# Side-chain swaps in a minibinder against 2-C-methyl-D-erythritol 2,4-cyclodiphosphate synthase

The target is 2-C-methyl-D-erythritol 2,4-cyclodiphosphate synthase from Spiroplasma.

Target sequence: MFRIGFSKDRHILTLGKGLTLGAVNVPSVFKAKAYSDGDVLLHAICESLYGAMGMDDLGTYFNKNTKPKGFSSTEIVEDVLKNLKEKEYKIENIDTLIVLDKPNLKEYKSTIKESVCNLFNLKLEQVSIKATTSEYTNENILDVFSNVLISKGE

Starting binder: NIFNKSLDELRVLVEEGDYKKVIRELKKIKKLLKKAKEDGKNDPILLRRYKNFKWLLKEYLKEKGDDNEDIKEIIRLVEEIIEVIASN

Every structure and binding effect described here is computed rather than measured.

## Tyrosine 60 to histidine

In the starting binder, our first baseline, Tyr60 rests against the target's Leu15. Should we expect histidine to leave binding intact, or change it?

Prediction: It changes it for the better, and this mutant becomes the baseline. The smaller ring also rests on Leu15, so the contacts do not explain the gain.

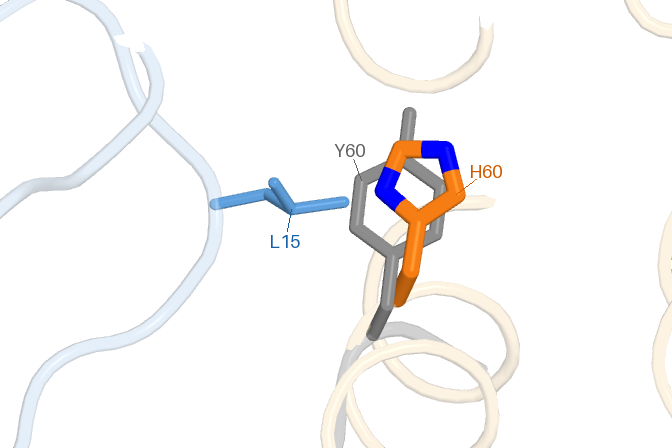
Tyrosine 60 to histidine beside Leu15, with the old side chain gray, the new one orange and target residues blue. Dashes in these pictures mark polar contacts in a single prediction; the description keeps to bonds found in a majority of the models.

## Isoleucine 74 to serine

The binder's Ile74, in helix 4, makes no lasting target contact. With serine here, does the binder become less sticky?

Prediction: Yes, far less, and the baseline stands. No reliable bound arrangement emerges. Isoleucine may support the binder's own hydrophobic core, which a small polar residue would do poorly.

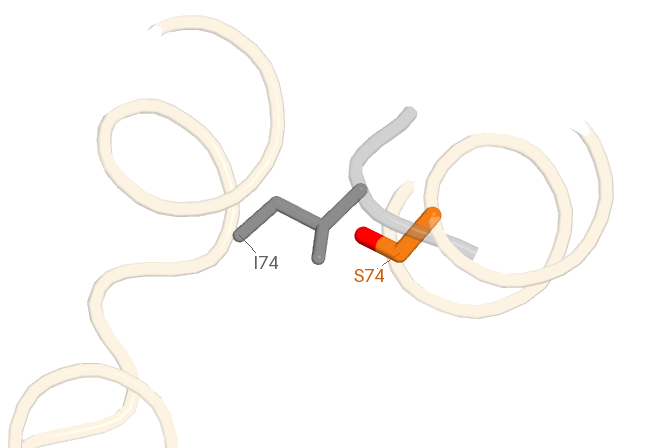
Isoleucine 74 to serine, with no target residue near enough to draw.

## Arginine 49 to asparagine

On binder helix 3, Arg49 lies against the target's Tyr136 and Glu139, forming a salt bridge with the latter. What does asparagine do to binding?

Prediction: It impairs it severely, and Arg49 stays. The model cannot place this mutant with confidence. Short, neutral asparagine probably lacks both the reach and the charge this site favors.

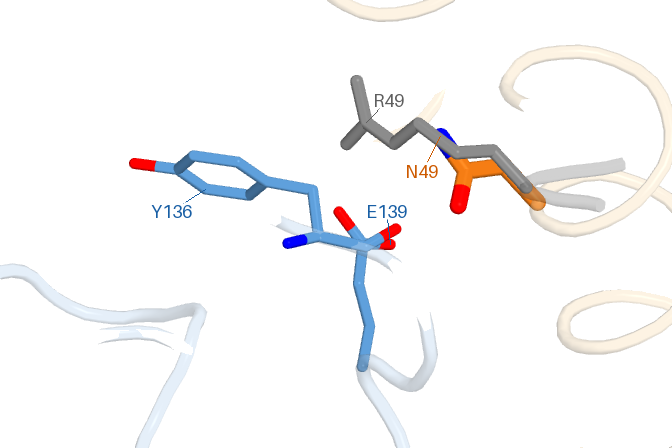
Arginine 49 to asparagine near the target's Tyr136 and Glu139.

## Glutamate 59 to aspartate

The baseline's Glu59, on helix 3, touches the target's Thr14. Will aspartate preserve binding or alter it?

Prediction: Binding stays about the same, so the baseline is unchanged. Asp59 keeps Thr14 and pairs with the target's Lys33, while binder Trp55 loses the target's Asn140. Either acid seems to fit.

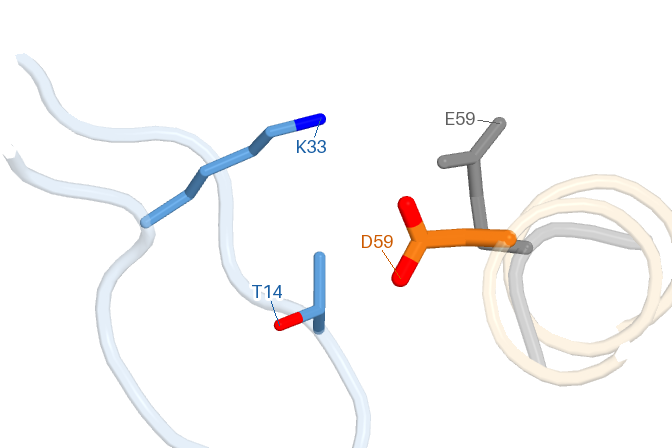
Glutamate 59 to aspartate near the target's Thr14 and Lys33.

## Glutamate 63 to leucine

Further along binder helix 3, Glu63 forms a salt bridge with the target's Lys31. Is the leucine mutant less sticky?

Prediction: Yes, much less, and Glu63 stays. The complex has no dependable geometry, plausibly because leucine offers the lysine no opposite charge.

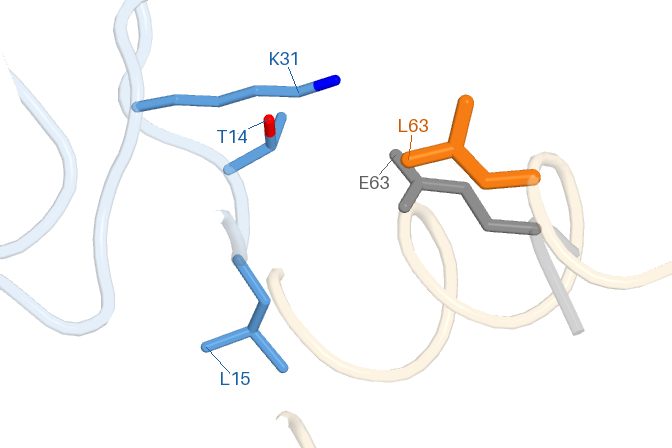
Glutamate 63 to leucine near the target's Thr14, Leu15 and Lys31.

## Arginine 49 to lysine, glutamate 59 to glutamine

Binder Arg49 meets the target's Tyr136 and Glu139, and binder Glu59 meets its Thr14. How do lysine and glutamine together affect binding?

Prediction: They impair it greatly, and neither is kept. No convincing complex forms. Lysine retains the charge but lacks arginine's broad hydrogen-bonding tip, while glutamine removes an acid; either could be responsible.

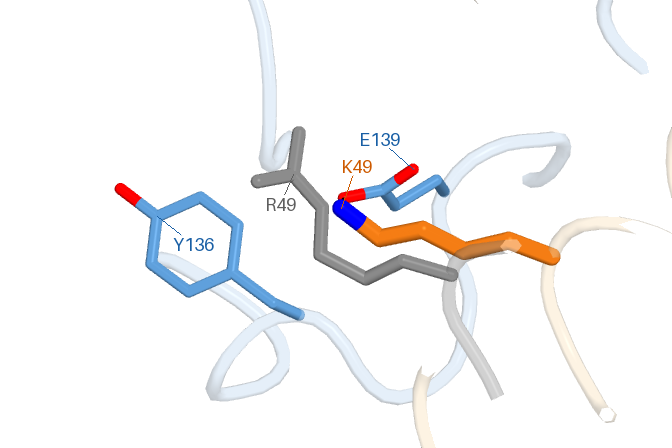
Arginine 49 to lysine near the target's Tyr136 and Glu139.

## Arginine 11 to lysine

On binder helix 1, Arg11 makes a salt bridge to the target's Glu139. Should lysine leave binding intact, or change it?

Prediction: It changes it for the better, and Lys11 joins the baseline. The salt bridge survives, so either positive group can serve here. The contacts leave lysine's advantage unexplained.

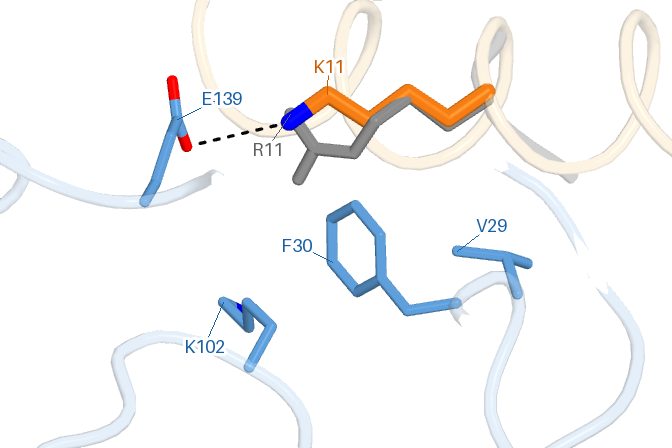
Arginine 11 to lysine near the target's Val29, Phe30, Lys102 and Glu139.

## Arginine 48 to glutamine, asparagine 52 to tryptophan

On binder helix 3, Arg48 leans on the target's Thr137, while Asn52 touches its Glu139 and makes a backbone hydrogen bond with its Asn140. Do glutamine and tryptophan make the binder less sticky?

Prediction: Yes, and both are dropped. Gln48 hydrogen-bonds to Thr137's backbone. Trp52 keeps the bond to Asn140 and lies against it, but leaves Glu139. Its bulk may fit poorly, though the two effects cannot be separated.

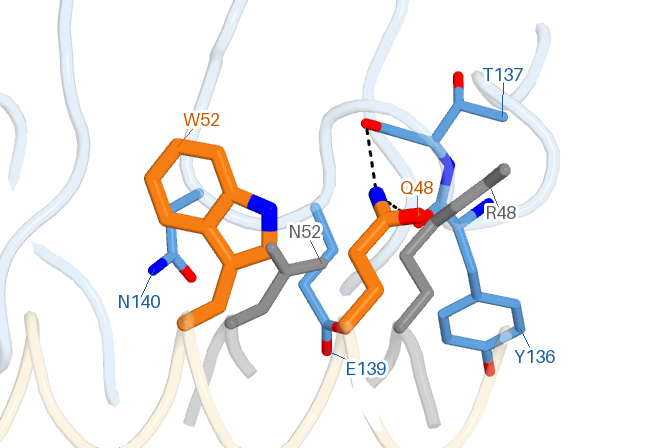
Arginine 48 to glutamine and asparagine 52 to tryptophan near the target's Tyr136, Thr137, Glu139 and Asn140.

## Leucine 10 to isoleucine, glutamate 15 to valine

On binder helix 1, Leu10 has no steady target partner, while Glu15 touches the target's Leu15 and Gly16 and pairs with its Lys17. What do isoleucine and valine mean for binding?

Prediction: They improve it, and both enter the baseline. Ile10 still has no partner, and Val15 nestles against the target's Leu15, Lys17 and Val29. Binder Ile45 gains the target's Tyr136, and binder Leu56 replaces Trp55 against its Asn140. Hydrophobic packing may outweigh the lost salt bridge, but Ile10 could contribute too.

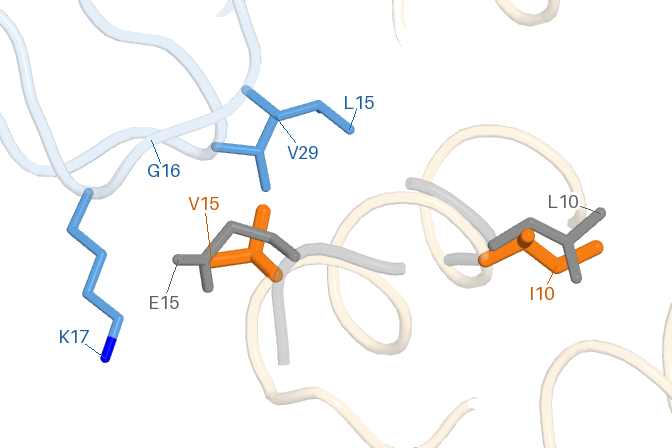
Leucine 10 to isoleucine and glutamate 15 to valine, with the target's Leu15, Gly16, Lys17 and Val29.

## Valine 22 to threonine, arginine 48 to isoleucine

Binder Val22, in helix 2, makes no regular target contact, and binder Arg48 leans on the target's Thr137. Will threonine and isoleucine preserve binding or alter it?

Prediction: They alter it for the better, and both carry forward. Thr22 remains without a target contact, while Ile48 stays against Thr137. That contact apparently needs no charge, although neither swap can be credited alone.

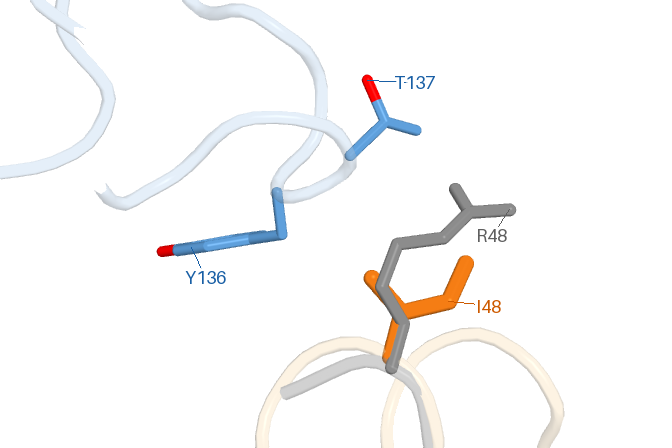
Arginine 48 to isoleucine near the target's Tyr136 and Thr137.

## Valine 15 to phenylalanine, arginine 49 to tyrosine

Binder Val15 sits against the target's Leu15, Lys17 and Val29, and binder Arg49 engages its Tyr136 and Glu139. With two aromatic replacements, is the binder less sticky?

Prediction: Yes, far less, so the baseline holds. The binding position becomes uncertain. Tyrosine cannot replace the salt bridge, and phenylalanine may crowd valine's site.

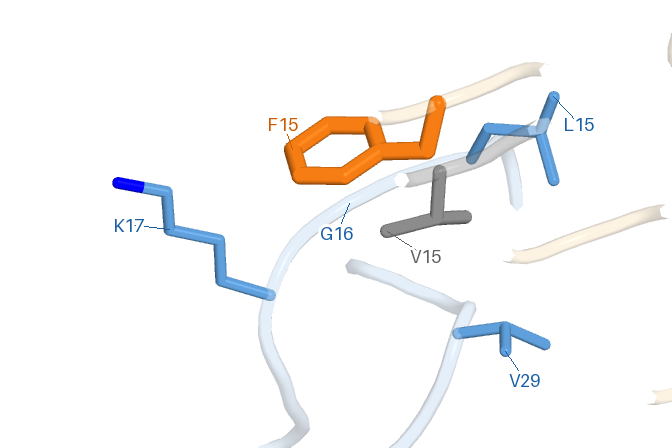
Valine 15 to phenylalanine near the target's Leu15, Gly16, Lys17 and Val29.

## Valine 12 to tyrosine

On binder helix 1, Val12 touches the target's Val29. What is tyrosine's effect on binding?

Prediction: Essentially none, and Val12 stays. Tyr12 touches the same residue, suggesting room for a ring but no reward for it.

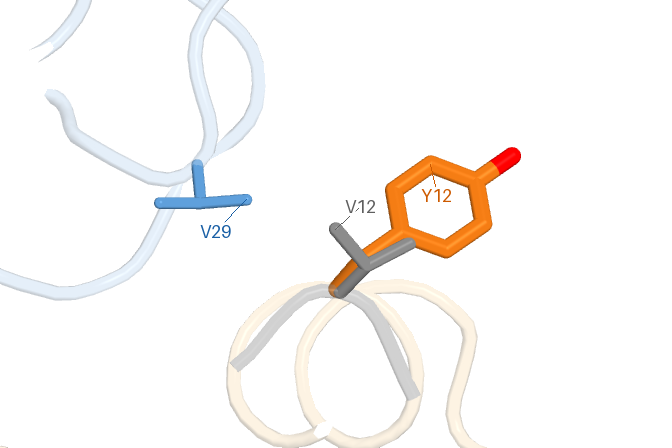
Valine 12 to tyrosine beside the target's Val29.

## Leucine 56 to isoleucine, glutamate 63 to tyrosine

On binder helix 3, Leu56 fits against the target's Thr14, Leu15, Phe30 and Asn140, and Glu63 pairs with its Lys31. Should isoleucine and tyrosine leave binding intact, or change it?

Prediction: They change it much for the worse and are discarded. Ile56 loses Thr14, Tyr63 only grazes Lys31, and contacts shift at binder Arg49, Asn52 and Trp55. The missing salt bridge is a likely cause, though isoleucine's different branching may add to the cost.

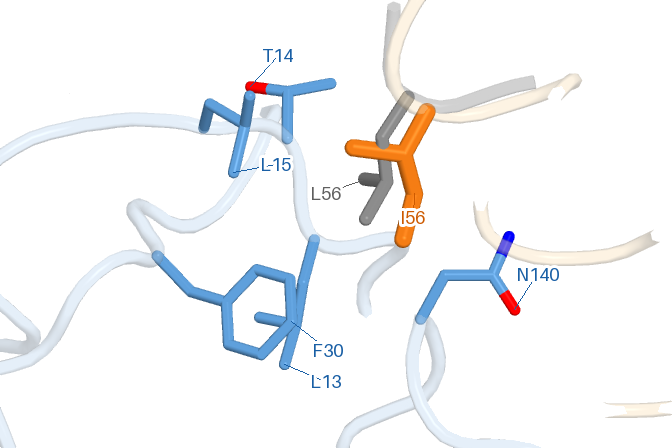
Leucine 56 to isoleucine near the target's Leu13, Thr14, Leu15, Phe30 and Asn140.

## Arginine 49 to leucine

Binder Arg49 lies on the target's Tyr136 and bridges to its Glu139. Does leucine make the binder less sticky?

Prediction: Yes, by a wide margin, and Arg49 remains. Leu49 touches Glu139 without any charge pairing and loses Tyr136, while binder Asp8 adds packing against the target's Lys102. As with asparagine, a shorter, neutral side chain seems inadequate.

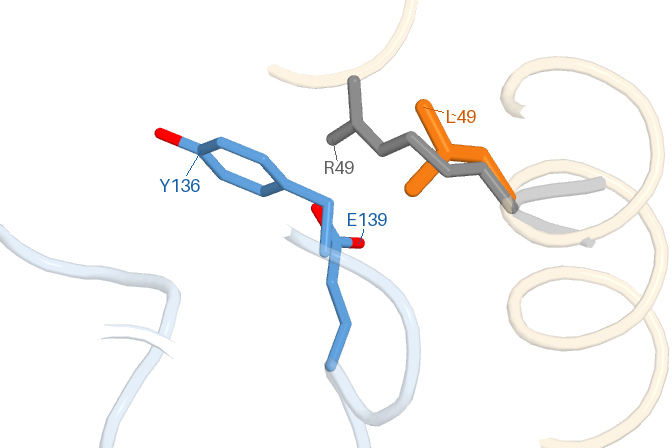
Arginine 49 to leucine near the target's Tyr136 and Glu139.

## Aspartate 8 to arginine, valine 15 to isoleucine

On binder helix 1, Asp8 pairs with the target's Lys102, close to its like-charged Glu139, and Val15 meets its Leu15, Lys17 and Val29. How does binding fare with arginine and isoleucine?

Prediction: It suffers badly, and neither swap is kept. Arg8 finds no stable partner, while Ile15 keeps valine's contacts. Binder Lys11 loses its bridge to Glu139, and binder Val12 leaves Val29. The charge reversal may disrupt this network, but it is not tested alone.

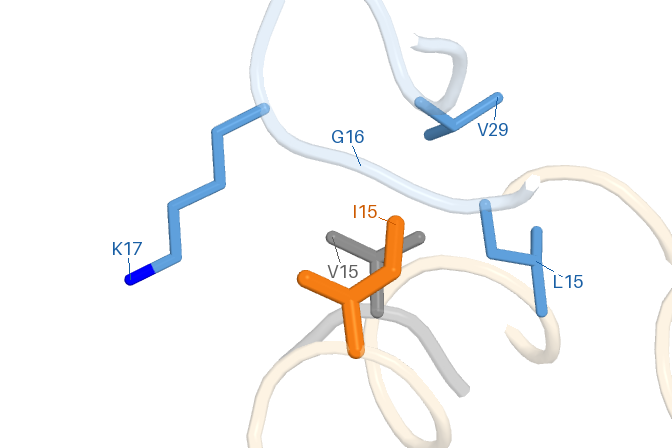
Valine 15 to isoleucine near the target's Leu15, Gly16, Lys17 and Val29.

## Leucine 56 to threonine

Binder Leu56 spans the target's Thr14, Leu15, Phe30 and Asn140. Will threonine preserve binding or alter it?

Prediction: It alters it for the worse, so Leu56 stays. Thr56 only brushes the target's Leu13, Leu15, Phe30 and Asn140. It is probably too short and polar to fill this largely hydrophobic patch.

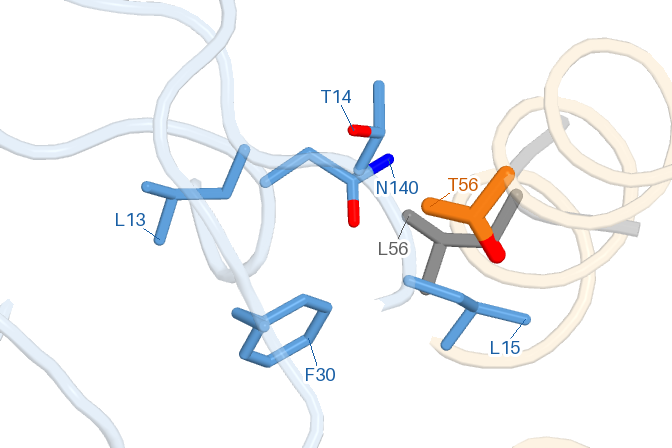
Leucine 56 to threonine near the target's Leu13, Thr14, Leu15, Phe30 and Asn140.

## Valine 15 to threonine, glutamate 59 to lysine

Binder Val15 contacts the target's Leu15, Lys17 and Val29. In the current baseline, Glu59 touches the target's Thr14 and also pairs with its Lys33. Is the mutant with threonine and lysine less sticky?

Prediction: Yes, far less, and the baseline stands. Thr15 loses Lys17, and Lys59 keeps Thr14 but loses the salt bridge. Repulsion from Lys33 and added polarity at binder position 15 could both matter.

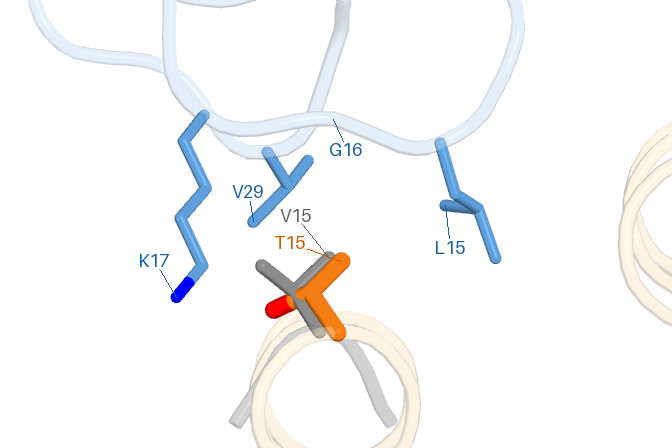
Valine 15 to threonine near the target's Leu15, Gly16, Lys17 and Val29.

## Isoleucine 45 to tyrosine, glutamate 63 to isoleucine

On binder helix 3, Ile45 rests on the target's Tyr136, and Glu63 pairs with its Lys31. What do tyrosine and isoleucine do to binding?

Prediction: They impair it sharply, and both are dropped. Tyr45 merely skims the target's Glu135, and Ile63 scarcely reaches Lys31. Binder Arg49 leaves Tyr136 and comes near the target's like-charged Lys102. Losing the acid at 63 again looks costly, though Tyr45 may share the blame.

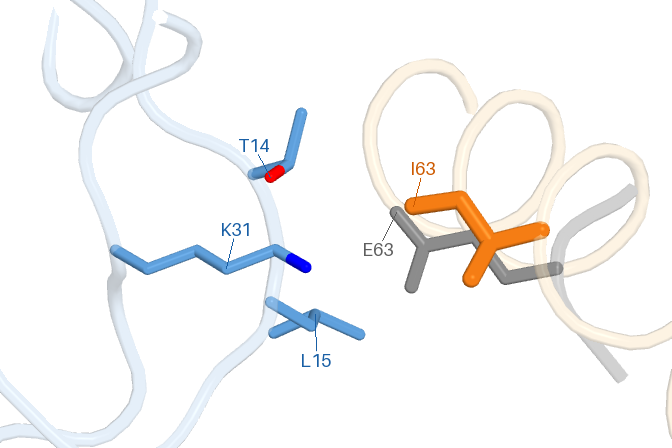
Glutamate 63 to isoleucine near the target's Thr14, Leu15 and Lys31.

## What this target wants from a binder

The best design is the last baseline, carrying Ile10, Lys11, Val15, Thr22, Ile48 and His60. It is predicted to bind far better than the starting binder, with a confidently modelled interface.

Final binder: NIFNKSLDEIKVLVVEGDYKKTIRELKKIKKLLKKAKEDGKNDPILLIRYKNFKWLLKEHLKEKGDDNEDIKEIIRLVEEIIEVIASN

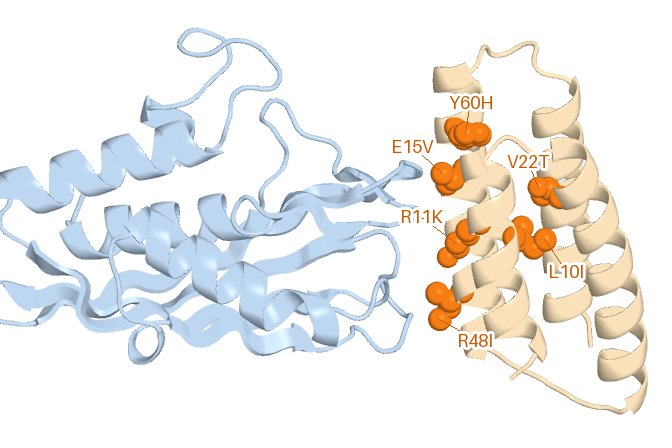
The final complex, with the target pale blue, the binder pale orange and side chains that differ from the start as orange spheres.

The predictions favor hydrophobic packing flanked by matched charges, presented by binder helices 1 and 3. Around the target's Leu15, Val29 and Phe30, they favor a full-sized leucine at binder position 56, valine at 15 and histidine over tyrosine at 60, while position 12 accepts valine or tyrosine. Binder Ile45 and Ile48 cover the target's Tyr136 and Thr137, Asn52 hydrogen-bonds with its Asn140, and Trp55 lies on its Ile12 and Thr14.

Among the charges, the strongest predicted preferences are binder Arg49 facing the target's Glu139 and binder Glu63 facing its Lys31: every mutant replacing either fares far worse. Lysine is favored over arginine at binder position 11. Acids at binder positions 8 and 59 complement the target's Lys102 and Lys33, though the evidence for needing them comes only from paired swaps.

The predictions argue against removing or reversing these charges, shrinking binder Leu56 to a polar residue, or putting serine in place of binder Ile74, which seems to matter without touching the target.